# Shaping a two-helix minibinder for TsaE

A phenylalanine in a surface loop marks this site on TsaE, a bacterial protein involved in making the tRNA modification threonylcarbamoyladenosine. Beside it lie a short strand and a stretch mixing hydrophobic and charged residues. The binder has 75 residues in two helices.

Target sequence: MKRVRLKSRSPEETRVLGEALGSFLDRGDVVTVSGELGAGKTCLAQGVALGLGVRDRVTSPTFTIIQEYDGRVPFYHIDLYRLRDAGDLEGLGFEDYIHGDGVVLIEWPGLVEGILPAARLEVEISLPDGENDREILLTPVGPRFEVLLVEFERRAKEIGSLVIACD

Starting binder: MNREELEELLRDLKEILKDYEKYVRKYEKTLKRMKEAGSDSEEIERLEKKIRRYKRIIKFLKKQIEKVEEEIEEQ

Predicted starting complex, target first:
């Protein structure tokens, strides 16, 4: 399993990397994004939406948990930060989204890790010394995302992002 | 949360609920026009599914509003 590790020096760089990632995503793909509050998860989500051709302004769906957008395929932006009760996931129809016809991006995926599809992309954003720089670690789960990450890594190098070799 | 914070949350939740109820009413009107026009059955089904998803969000918001109202009353 080959992971990709990138350095992002600004919110704009995070959005550009997200846009590149979004350009490789397609219906049925699930992406999780973890990291501390303020790490840049929503900036990455905005980039992914842009890469999917979403025209609307993308913001974290703090109160609705789920926000739907229209791009070249549906984009479902899910933020589980405020969700306290697993029964509410069932009521919202969470499994219909992750097995559905669009791209799903989940911020704060901890509550749902046990029910995610076997094929998914896991993204972790961290602040490695408390600086403004971010480290973005992408872990492919399943062959679909192993292949996708090879192409994404090539694109990230073309953009001029600092790619740190990973295991 | 203190009472003031709970009351602000309640106002925000109620405003979002109003927005989603408007979206559903709009989509239900669109669905009616599509059925009367004989639109493609896959497009009709997709909109029907979207309406059902939005109604689940509405139900969730109503549940959260009730919880916040109960918490305010306990203060």
């Amino acid at each position: 399993m080959k992971r990709v590790r990138l350095k992002s020096r600004s919110p704009e760089e995070t959005r550009v990397l997200g846009e590149a990632l979004g350009s490789f995503l397609d219906r049925g793909d699930v992406v999780t994004v973890s990291g501390e509050l303020g790490a840049g998860k929503t900036c990455l989500a905005q980039g992914v939406a842009l890469g999917l051709g979403v025209r609307d302004r993308v913001t974290s769906p703090t109160f609705t948990i789920i926000q739907e957008y229209d791009g070249r395929v549906p984009f479902y932006h899910i933020d589980l930060y405020r969700l306290r009760d697993a029964g509410d996931l069932e009521g919202l129809g969470f499994e219909d989204y992750i097995h559905g016809d669009g791209v799903v991006l989940i911020e704060w995926p901890g509550l749902v890790e046990g029910i995610l599809p076997a094929a998914r992309l896991e993204v972790e954003i961290s602040l490695p010394d408390g600086e403004n720089d971010r480290e973005i670690l992408l872990t492919p789960v399943g062959p679909r995302f192993e292949v996708l990450l090879v192409e994404f890594e090539r694109r990230a190098k073309e953009i001029g992002s600092l790619v740190i070799a990973c295991d | 949360m203190n009472r003031e914070e709970l009351e602000e949350l309640l106002r925000d939740l109620k405003e979002i609920l109003k927005d989603y109820e408007k979206y559903v009413r709009k989509y239900e009107k669109t669905l009616k026009r599509m059925k009367e026009a004989g639109s493609d059955s896959e497009e009709i089904e997709r909109l029907e599914k979207k309406i059902r998803r939005y109604k689940r969000i509405i139900k969730f918001l109503k549940k959260q509003i009730e919880k916040v109202e109960e918490e305010i009353e306990e203060q």

All structures here are computed, and every change in binding is a model's prediction for that variant, not a measurement.

At the start, the binder's first helix surrounds that phenylalanine, target F63, with L9, L13 and I16. Its second helix rests F60 against target I65, L83 and L92 and forms salt bridges to target E68, D70, D88 and D96. Each design makes one or two swaps in the working design, the best so far.

## The second helix

Q: Are I57V and Q64L together expected to increase the binder's affinity for the target?

A: No; a large decrease is expected. Binder I57 sits against target T64, while binder Q64 only grazes target D88. Valine is shorter and may leave a gap, but the model cannot place this variant reliably, so neither swap can be singled out.

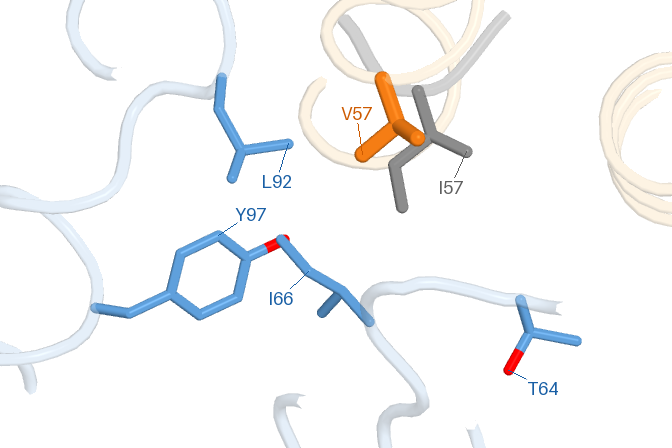
I57V near target T64, I66, L92 and Y97, with the old side chain gray, the new one orange and target residues blue. These views use one predicted model apiece and draw its polar contacts as dashes; only those that persist from model to model count as bonds in the text.

Q: True or false: K63R with Q64L strengthens predicted binding.

A: False; predicted binding gets weaker. Binder K63 forms a salt bridge with target D88, whereas R63 merely brushes target G91, and L64 makes only glancing contacts. The binder shifts, gaining a salt bridge from D12 to target R82 but pulling L9 and L13 off target F63. Those losses may outweigh the gain.

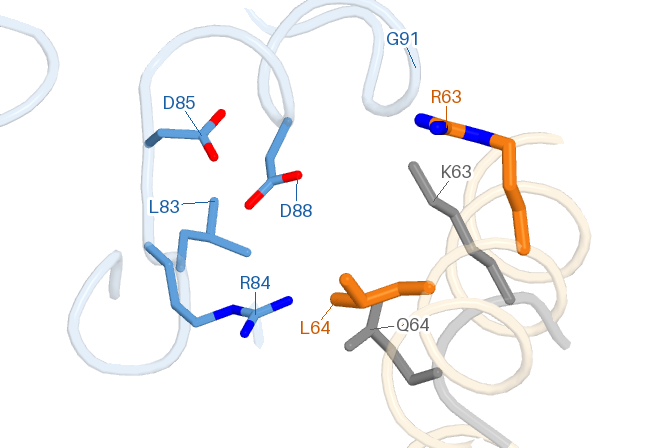
K63R and Q64L near target L83, R84, D88 and G91.

## The first helix

Q: How would Y20R change the interaction with the target?

A: It would greatly weaken it, the model predicts. Binder Y20 lies against target T64 and hydrogen-bonds to target Q67. With a flexible arginine replacing the ring, no dependable complex emerges. The starting design stays.

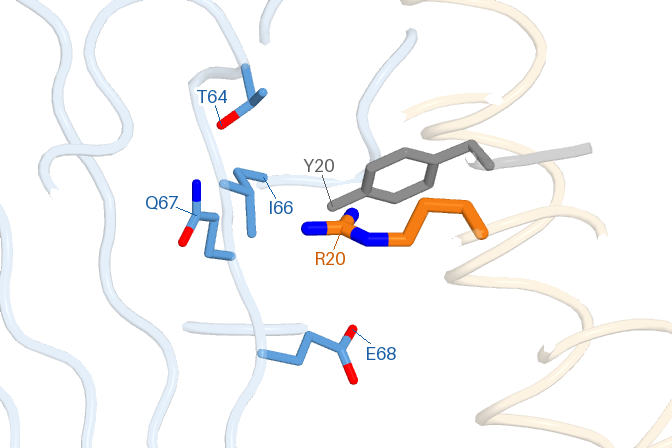
Y20R near target T64, I66, Q67 and E68.

Q: Is L13Y expected to increase affinity?

A: Yes, a large increase is expected. Binder L13 touches target F63; tyrosine instead lies against target R82 and hydrogen-bonds to its backbone. A ring suits an arginine's long side chain, and the hydroxyl offers a bond leucine cannot, so this probably anchors the helix.

The binder resettles: D12 pairs with target R82, L9 moves from target F63 to R84, and I16 reaches target T64. The links from Y20 to target Q67 and from K50 to target D70 are lost. This becomes the working design.

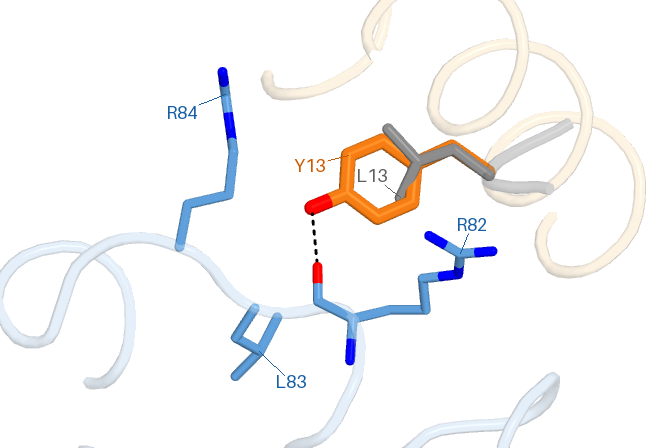
L13Y near target R82, L83 and R84, with the old binder laid onto the new pose.

## Around target D96 and R84

Q: True or false: R56L with E71P strengthens predicted binding.

A: False; predicted binding gets much weaker, with no trustworthy placement. Binder R56 forms a salt bridge with target D96, and binder E71 another with target R84. Both charges disappear, and proline tends to break a helix. Either swap could be responsible.

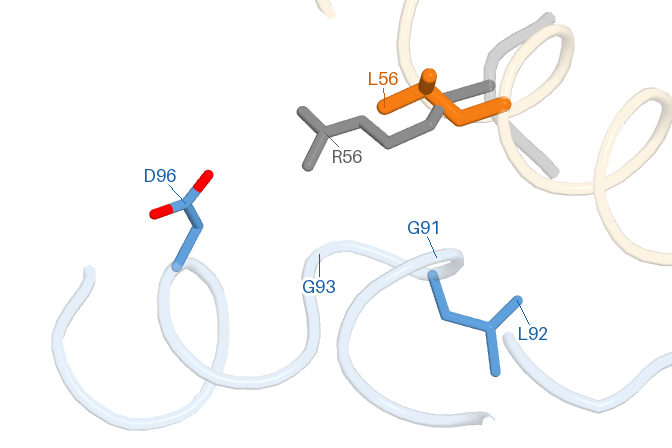
R56L near target G91, L92, G93 and D96.

Q: How would L6Y and V68D change the interaction?

A: They are predicted to weaken it sharply. Binder position 6 only skims target R84, before and after. Binder D68 turns valine's faint contact with R84 into a salt bridge, but E71 loses its own, and Q64 loses a hydrogen bond to target D88. The new acid may simply displace an existing partner.

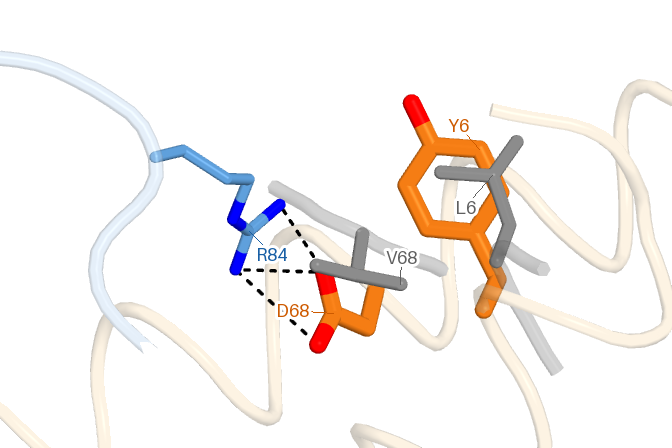
V68D and L6Y beside target R84.

## The aromatic contacts and their neighbors

Q: With Y13 in place, is Y20R expected to increase affinity?

A: No; a large decrease is expected. Binder Y20 now hydrogen-bonds to the backbone of target T64 and I66. Arginine keeps the I66 bond and adds one to target Q67, but the T64 bond goes, as does binder K50's bond to the target E68 backbone. These modest changes do not clearly explain so large a drop.

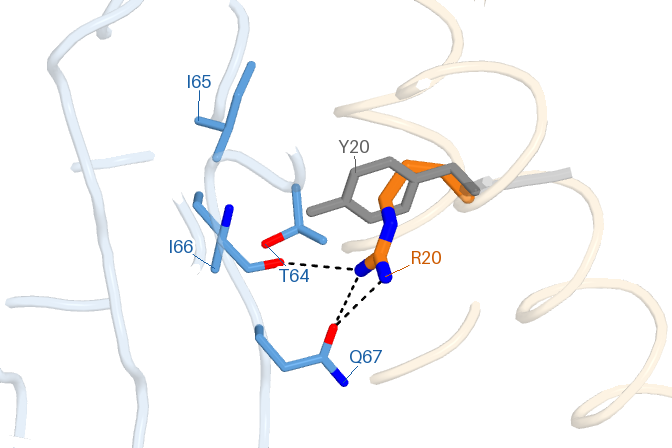
Y20R near target T64, I65, I66 and Q67.

Q: True or false: Y13L with F60L strengthens predicted binding.

A: False; predicted binding falls steeply, and the model finds no convincing fit. Y13L undoes the contact with target R82, while F60L shrinks the side chain covering target L83, D88, G91 and L92. The starting design docks with L13, which suggests that losing the F60 ring adds to the damage.

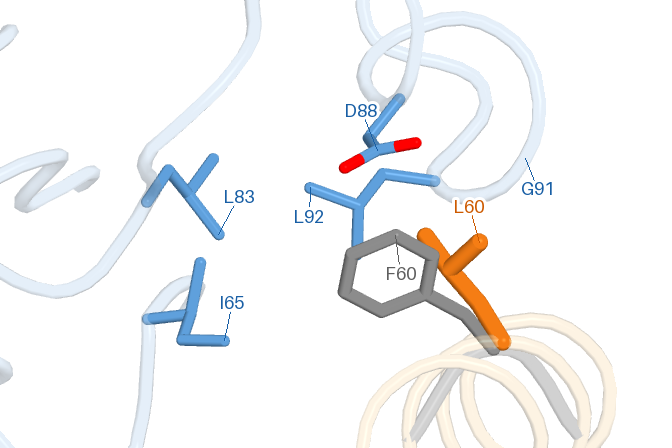
F60L near target I65, L83, D88, G91 and L92, with the variant laid onto the earlier design's pose.

Q: How would L6K and D12V change the interaction?

A: They would weaken it, according to the model. Binder K6 loses leucine's marginal touch on target R84. Binder V12 still rests on target F63 and R82 but cannot form aspartate's salt bridge with R82. That is the likelier cause, though the swaps are not separated.

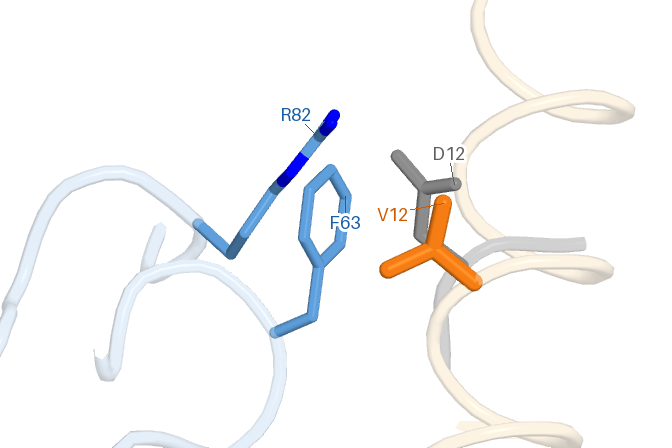
D12V beside target F63 and R82.

## Along the target's strand

Q: Is K50N expected to increase affinity?

A: No; a large decrease is expected, and the binder's placement becomes uncertain. Binder K50 lies along target E68 and hydrogen-bonds to its backbone. Asparagine is shorter and neutral, so it probably lacks the reach and charge this acidic strand calls for.

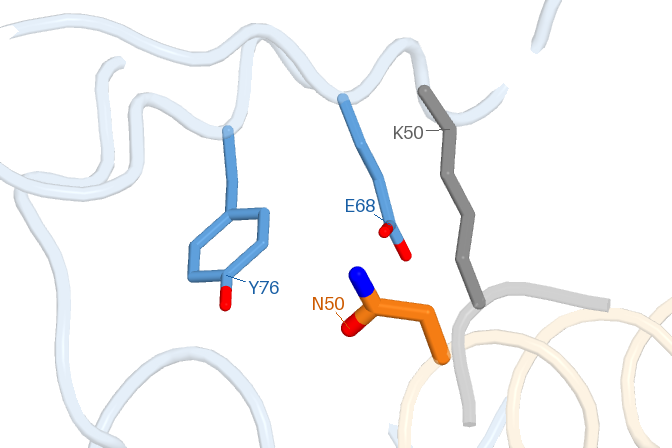
K50N near target E68 and Y76.

Q: True or false: K50R with Q64L strengthens predicted binding.

A: True, predicted binding improves. Binder R50 trades lysine's backbone bond for salt bridges with both target E68 and D70, which suits arginine's broad charged tip. Binder L64 leans on target D88 instead of hydrogen-bonding to it. Elsewhere, Y23 meets target Q67 and F60 extends to target L89 and E90, while I57 leaves target L92. The new salt bridges are a plausible cause, but neither swap is tried alone. Both enter the working design.

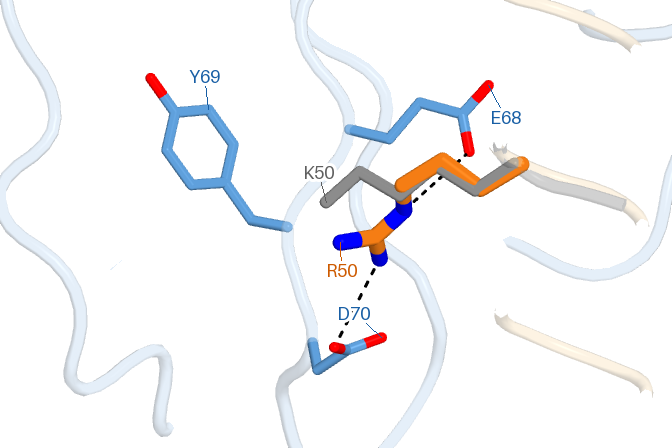
K50R near target E68, Y69 and D70.

Q: How would Y20R and I58V change the interaction now?

A: They likely wouldn't change predicted binding. Binder R20 keeps tyrosine's bond to the target I66 backbone and adds contacts with target T64 and Q67. Position 58 has no lasting target contact either way. The cost of arginine at 20 thus seems to depend on the rest of the binder. The working design keeps Y20 and I58.

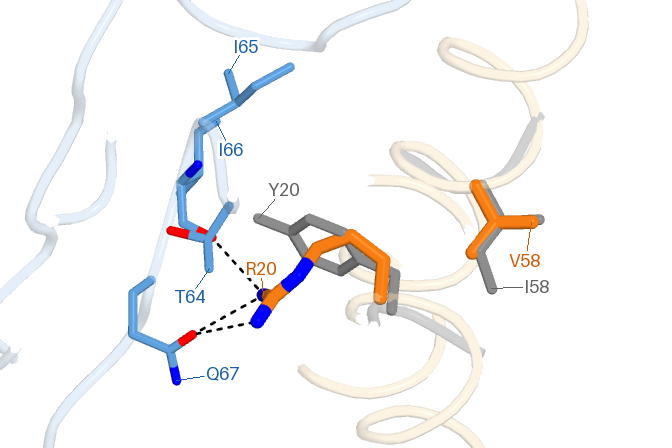
Y20R and I58V, with target T64, I65, I66 and Q67.

Q: Is Y54K expected to increase affinity?

A: No; a large decrease is expected. Binder Y54 presses against target E68 and hydrogen-bonds to its backbone. Lysine might seem a match for that acid, yet it only grazes target I66, and binder Y23 loses target Q67. Shape and backbone bonding seem to matter more here than charge.

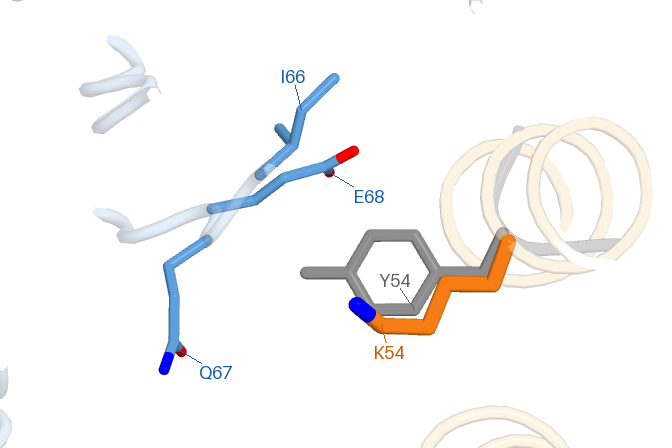
Y54K near target I66, Q67 and E68.

Q: True or false: M1W with Y20W strengthens predicted binding.

A: False; predicted binding gets far weaker. Binder position 1 rests on target R84 either way. Binder W20 bonds to the backbone of target T64 instead of I66, and contacts loosen between D12 and target F63, Y23 and target Q67, and R50 and target E68. Tryptophan's bulk may disturb the fit, though either swap could contribute.

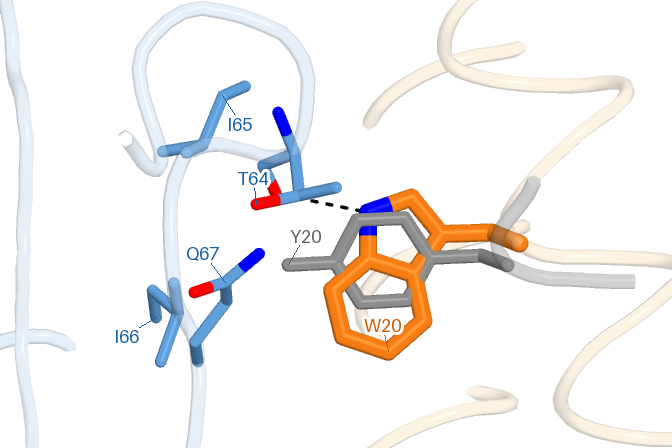
Y20W near target T64, I65, I66 and Q67.

## The binder's outer surface

Q: How would E8K and E66K change the interaction?

A: No real change is predicted. Neither binder position holds a contact with the target before or after, which probably explains why reversing both charges matters so little. The swaps are not kept.

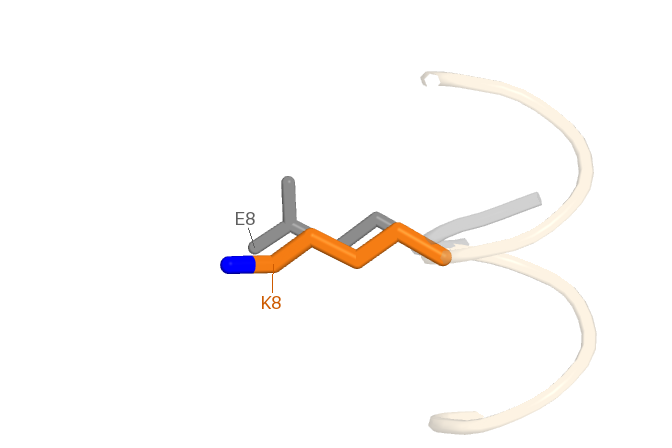
E8K, with no target residue close enough to draw.

## What the predictions favor

The best design carries L13Y, K50R and Q64L, and is predicted to bind far better than the start, with a confidently modelled interface.

Final binder: MNREELEELLRDYKEILKDYEKYVRKYEKTLKRMKEAGSDSEEIERLEKRIRRYKRIIKFLKKLIEKVEEEIEEQ

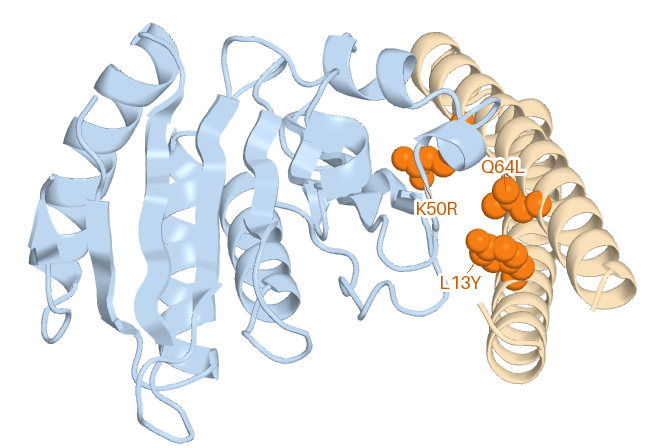
The whole final complex, with the target pale blue, the binder pale orange and side chains that differ from the start as orange spheres.

On the binder's first helix, the predictions favor tyrosine at 13 and an acid at 12, both engaging target R82, with I16 against target F63. Tyrosine is the safest choice at 20, where it bonds to the strand's backbone.

On the second helix, they favor a long, positive side chain at 50 for target E68 and D70, and tyrosine at 54 for the E68 backbone. Paired swaps suggest, less firmly, keeping F60 over target L83 and L92, R56 opposite target D96 and E71 opposite target R84.

The predictions argue against a short, neutral residue at 50 or lysine at 54. They also suggest caution with tryptophan at 20, proline within a helix and an extra acid crowding target R84.